Designing a minibinder against a Listeria booriae DUF3850 protein

How do you cover a greasy strand while satisfying its backbone hydrogen bonds and the acidic residues nearby? That is the problem posed by our target, a DUF3850 domain-containing protein from Listeria booriae.

Here is the target: MVIYSIVVSGEEFDAITTGQKKAIVRLAERIYLPGDLLVLQYVFANMLFMQTAMMVTDVATIENTGYVVLSIEKHTCDYCKKGLDPYLMKLSGGDRYHADCLEKMKKERIVQRKAPAYEVGKCSCGKRFIVKKKQEYGAIHCEDCRLEQVMDDYYVGSPDELKDRHNSYE

And here is our 83-residue starting minibinder: MSEEKLEELKEIGMEAVKKVPSKKVEIFFKKYGDKLEVHVFAEKIKENIYKVRLYIFNPDGDFNLGVMLVIDSKKRKVVPLPQ

Modelled complex:
Amino acid sequence: MVIYSIVVSGEEFDAITTGQKKAIVRLAERIYLPGDLLVLQYVFANMLFMQTAMMVTDVATIENTGYVVLSIEKHTCDYCKKGLDPYLMKLSGGDRYHADCLEKMKKERIVQRKAPAYEVGKCSCGKRFIVKKKQEYGAIHCEDCRLEQVMDDYYVGSPDELKDRHNSYE
Amino acid sequence: MSEEKLEELKEIGMEAVKKVPSKKVEIFFKKYGDKLEVHVFAEKIKENIYKVRLYIFNPDGDFNLGVMLVIDSKKRKVVPLPQ
């Protein structure tokens, strides 16, 4: 995931942020991918700038022009669905969160793990696995997804407690 | 930095944001008003001069706004952005 800053006019800022404009045409001077972020910046009277983040959902080339069409949508937290600044976000399991939203999710996972009998777990990826032993109690991810949680740490720096919670599943 | 200073900088900054000629900003403040959730971050650059960032969220979660500006706290107003 790459974050690009784009300076826009006040009219373009309004058109995009009100939902009238759902795509941006850019010169393909760089490789854009779905999941990249576009930070729209509107500078007012050299006194302040405002910004909001859009996520690239699709990249289409315009043949023989050197331009691409970037389909965009609002960048939001996957827990609360409110707007999310890319420089304040936390990544977990490929999803994006406010720090306090991620803490709420961790607390909810702990409560859920303590409630059920251990029989069959279902990973967020859809894979089912057997939780037979007490030391496996509270496991909510298959082994493969647990490895992917480590990858989330590299994007936003040291994540909060997700790494530590592997140790707390006992 | 004291919470009193942060609140002062937040008030000055929010007044400046309300004056921006943007239809999105106008609708955003008109619909939500004082129900907006605002997070303030400030860094002192030099005596009485602060770089301020505001992160403004609406209750519906359909839009967020990041704002950066420079405040002279003695004059209680926004000054031009550095080069």

Every structure and outcome here is a computed prediction, untested by experiment.

At the start, the binder's third strand pairs with the target backbone, G66 with target Q51 and M68 with target F49. Binder V20, P21, L65, L69, V78 and L81 cover a patch formed by target F44, M47, L48 and M50, while binder residues 22 to 24 hydrogen-bond to target D14. We compare each design with the best so far, which we call the template.

Design 1. We begin with P21L in a loop and L65Q in the third strand, and the result is far inferior by the score. P21 rests on target F44 and L65 on target M50, but the changed binder cannot be reliably placed. A polar amide may suit that methionine poorly, though either change could be responsible.

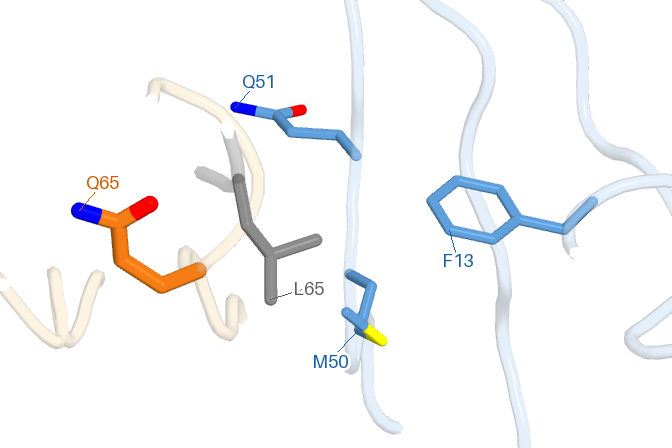
L65Q beside target F13, M50 and Q51, with the old side chain gray, the new one orange and target residues blue. These views use one predicted model apiece and draw its polar contacts as dashes; some don't hold up in repeat predictions, and the text doesn't count them.

Design 2. V67R, V78I and P80L together are far inferior by the score. Third-strand V67 grazes target L48, F49 and M50, while V78 and P80 lie against target M47. No dependable arrangement emerges afterward, perhaps because arginine brings a charge to a hydrophobic surface.

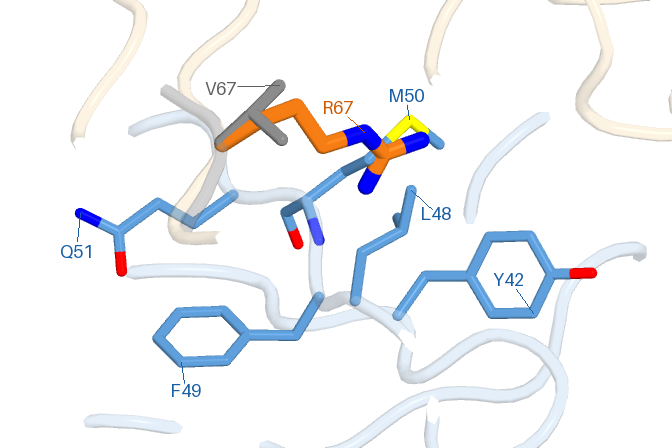
V67R, laid onto the earlier pose, with target Y42, L48, F49, M50 and Q51.

Design 3. M68N, alone in the third strand, is superior by the score and enters the template. Like methionine, asparagine pairs with the backbone of target F49 and lies against that residue. Elsewhere, V20 gains target Y42 and V67 settles onto target M50. The benefit may be indirect, since position 68's own contacts do not explain it.

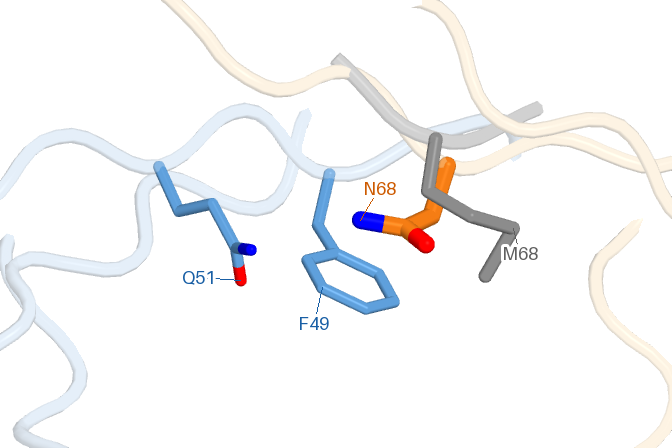
M68N next to target F49 and Q51.

Design 4. With A16G in the first helix and F57Y in the second strand, the design is far inferior by the score. The tyrosine hydrogen-bonds to target D85 and presses on target L88, while position 16 loses its light touch on target L48. The binder shifts, and V20 leaves target Y42, F44 and M50. Glycine may loosen the helix leading into that loop.

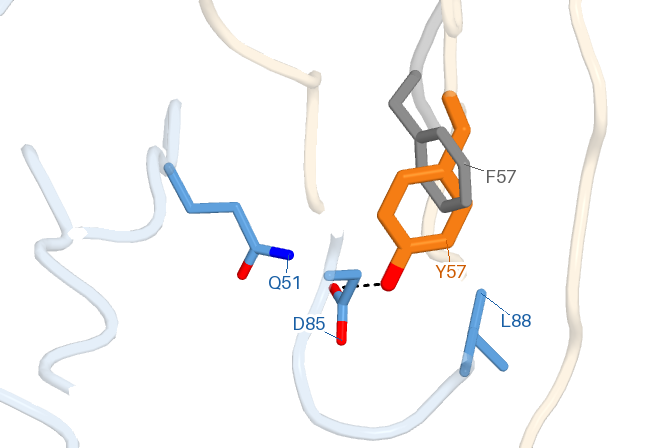
F57Y with target Q51, D85 and L88, the old binder laid onto the new pose.

Design 5. Next come Y55R in the second strand and L81F near the C-terminus. The pair is superior by the score, and we keep both. Where tyrosine lies against target D85 and L88, arginine forms a salt bridge with D85 and contacts target Y87 and L88. F81 retains leucine's hold on target N46, M47 and L48 and also reaches target F49. Charge pairing and broader hydrophobic cover could both contribute.

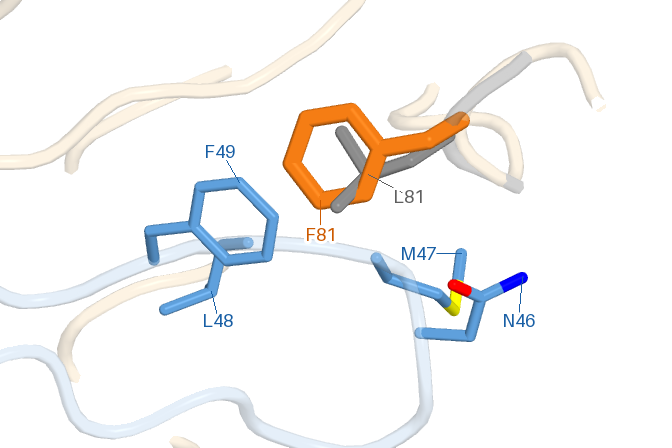
L81F among target N46, M47, L48 and F49.

Design 6. R53E, L65W and Q83N give a design far inferior by the score, with no trustworthy placement. In the template, R53 leans on target Y87, L65 lies on target M50, and Q83 has no lasting partner. Glutamate might be repelled by target D85, or tryptophan might crowd the paired strands.

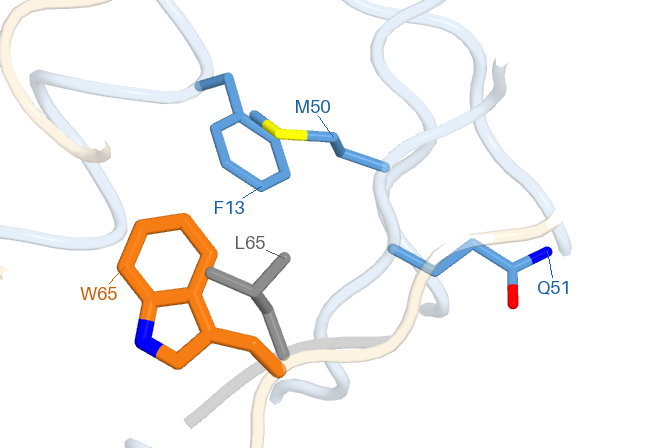
L65W, overlaid on the earlier pose, with target F13, M50 and Q51.

Design 7. Two loop changes, P21L and G61L, prove far inferior by the score. P21 covers target F44 and G61 skims target G83 and H98, but with the leucines the binder's position is uncertain. Proline and glycine have unusual backbone preferences, so either loop may lose its shape.

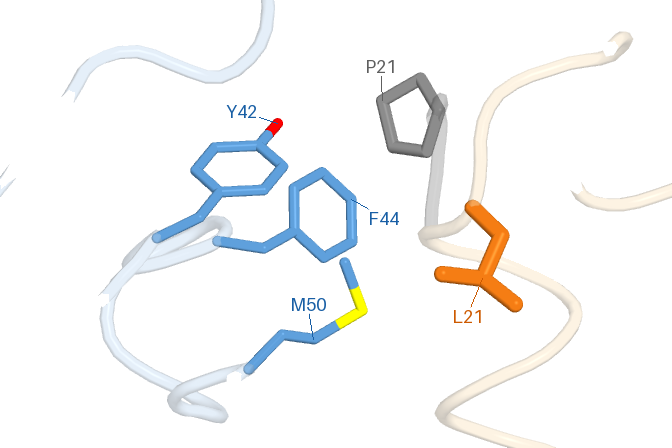
P21L, placed on the earlier pose, with target Y42, F44 and M50.

Design 8. What about R53Q and R55H in the second strand? By the score, they are far inferior. Position 53 lets go of target Y87, and histidine keeps only target L88, giving up the salt bridge to target D85. Losing positive charge here is a plausible cause.

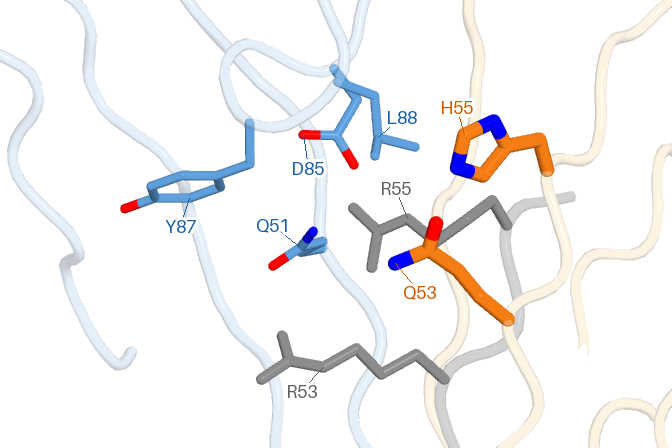
R55H and R53Q facing target Q51, D85, Y87 and L88.

Design 9. Combining K10R, R55H and V79T is also far inferior by the score. Position 10 stays out of contact, and position 79 loses a faint touch on target M47. Histidine meets target Q51 and hydrogen-bonds to target D85, probably a poor substitute for the salt bridge. The binder shifts, taking V20 and P21 off target F44.

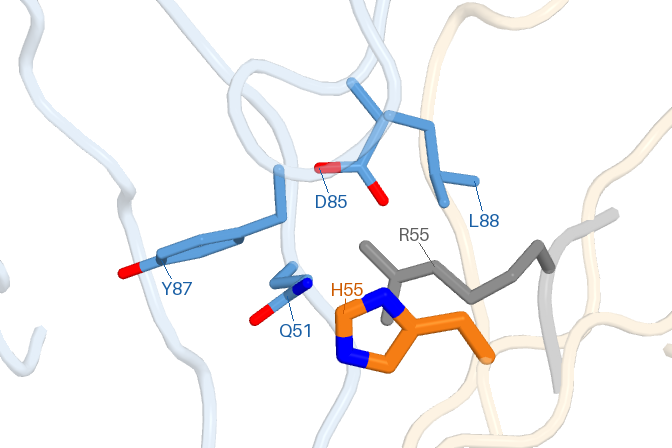
R55H with target Q51, D85, Y87 and L88.

Design 10. Here we introduce aromatic rings with P21Y, R55F and L69Y, and the design is far inferior by the score. The original residues engage target F44, D85 and L48, respectively, while their replacements yield no reliable complex. Phenylalanine cannot form a salt bridge, and the tyrosines may be too bulky.

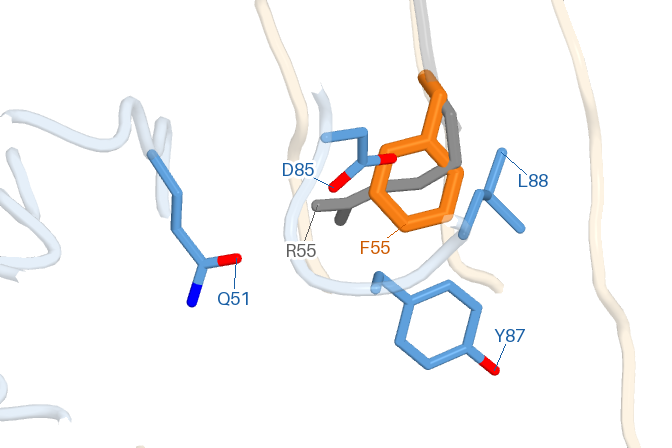
R55F, laid onto the earlier pose, near target Q51, D85, Y87 and L88.

Design 11. K10R in the first helix, with E37K and H39K in the first strand, is superior by the score, and all three join the template. Only K39 reaches the target, brushing its L88. Elsewhere V67 gains packing on target M50 as V25 loses it. The contacts explain little, although added positive charge may complement target D85.

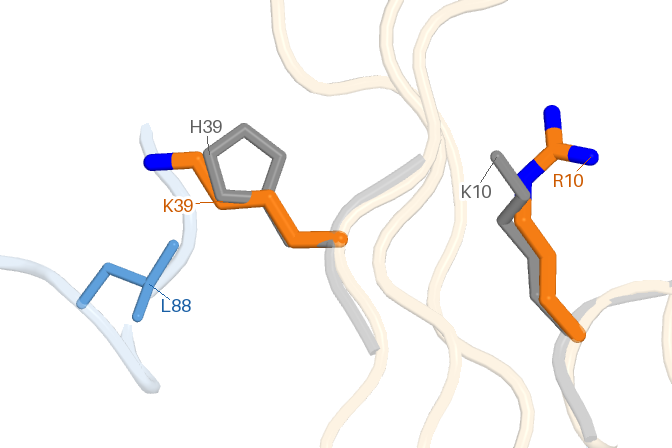
H39K and K10R, shown with target L88.

Design 12. The single loop change G61N is far inferior by the score. This glycine has no persistent target contact in the template, yet replacing it leaves the binder without a credible placement. We can infer that the loop needs glycine's flexibility or small size, which would also fit G61L.

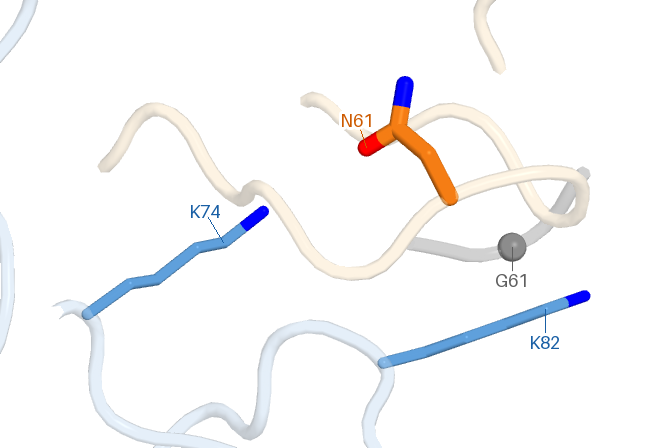
G61N, overlaid on the earlier pose, with target K74 and K82.

Design 13. A16E, K23R and R55K come out far inferior by the score. Lysine preserves the salt bridge to target D85 but loses target Y87. Position 16 leaves target L48, position 23 releases target D14, and the binder sits differently. Glutamate beside the hydrophobic patch is one suspect, but the effects cannot be separated.

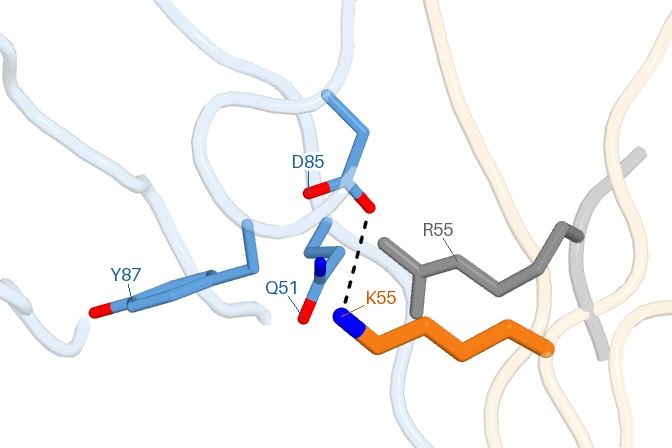
R55K beside target Q51, D85 and Y87.

Design 14. Around the start of the second helix, P21L, S22G and V25I are far inferior by the score. In the template, P21 meets target F44, S22 hydrogen-bonds to target D14, and V25 grazes target M50. No convincing complex remains, possibly because losing proline and adding glycine makes the loop too mobile.

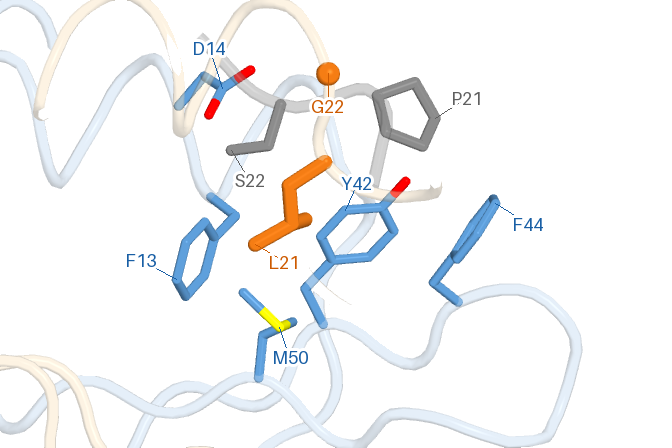
P21L and S22G, placed on the earlier pose, with target F13, D14, Y42, F44 and M50.

Design 15. Now take L36A, D60W and V67A. This design is superior by the score and becomes the template. Loop position 36 remains off the interface, and W60 only skims target K82, as aspartate does. A67 keeps target M50 but gives up target L48. Meanwhile, V17 gains target M50, and the G61 backbone hydrogen-bonds to target H98. A smaller residue at 67 may let the surfaces settle together, though no design isolates it.

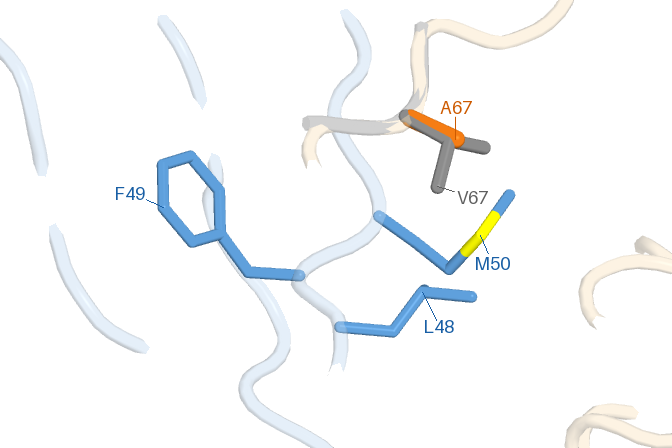
V67A against target L48, F49 and M50.

Design 16. K23Y, F63R and G66V make the design far inferior by the score. Position 23 loses target D14, and position 63 abandons target G83, L84 and D85 for target M50. Position 66 switches its backbone pairing from target Q51 to F49, suggesting that the strand slips out of register as the binder shifts.

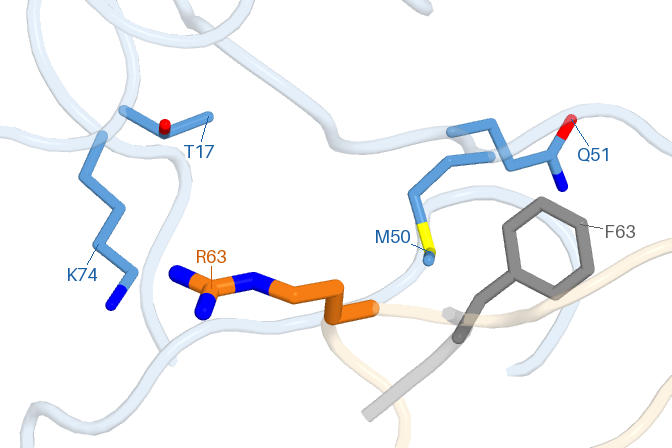
F63R with target T17, M50, Q51 and K74, the old binder laid onto the new pose.

Design 17. F57Y with L69M is about level by the score, so the template stands. Tyrosine, like phenylalanine, only brushes target L88, and it adds a faint touch on target D85. Methionine takes over leucine's contact with target L48, while R55 loses target L88. This tolerance points toward A16G as the trouble in design 4, although the templates differ.

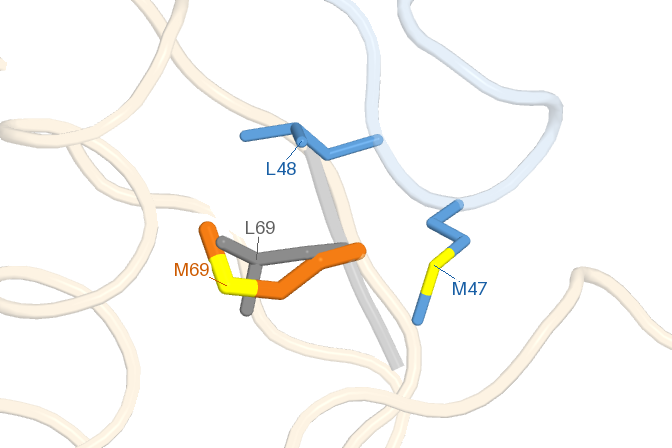
L69M next to target M47 and L48.

The best overall is design 15, which carries K10R, L36A, E37K, H39K, Y55R, D60W, V67A, M68N and L81F. It is far superior to the start by the score, and its interface is confidently predicted.

Here is its sequence: MSEEKLEELREIGMEAVKKVPSKKVEIFFKKYGDKAKVKVFAEKIKENIYKVRLRIFNPWGDFNLGANLVIDSKKRKVVPFPQ

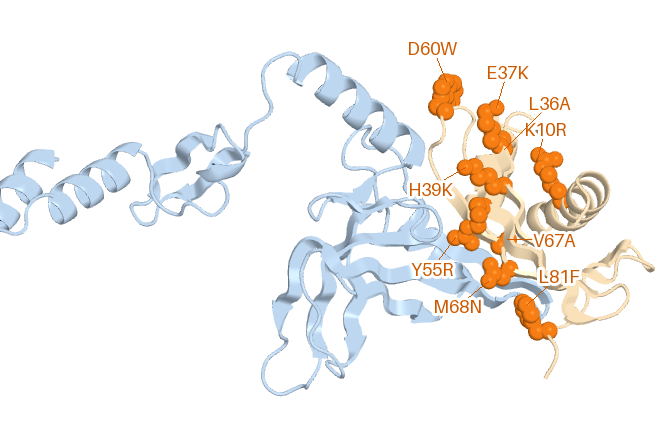
The final complex, with the target pale blue, the binder pale orange and side chains that differ from the start as orange spheres.

So what does this target want? The predictions favor a strand paired with target F49 and Q51, carrying glycine at 66, a small residue at 67 and asparagine at 68. Around it, they favor hydrophobic side chains at binder positions 17, 20, 21, 65, 69, 78 and 81, covering target F44 and M47 through M50. On the flanks, they favor arginine at 55 against target D85, hydrogen bonds from residues 22 to 24 to target D14, and phenylalanine at 63 along target G83 to D85.

The clearest thing to avoid is replacing G61. Less certainly, because those changes come in groups, the predictions disfavor replacing P21, K23, R53 or R55, putting a polar or very bulky residue at 65, and placing charge against the hydrophobic patch.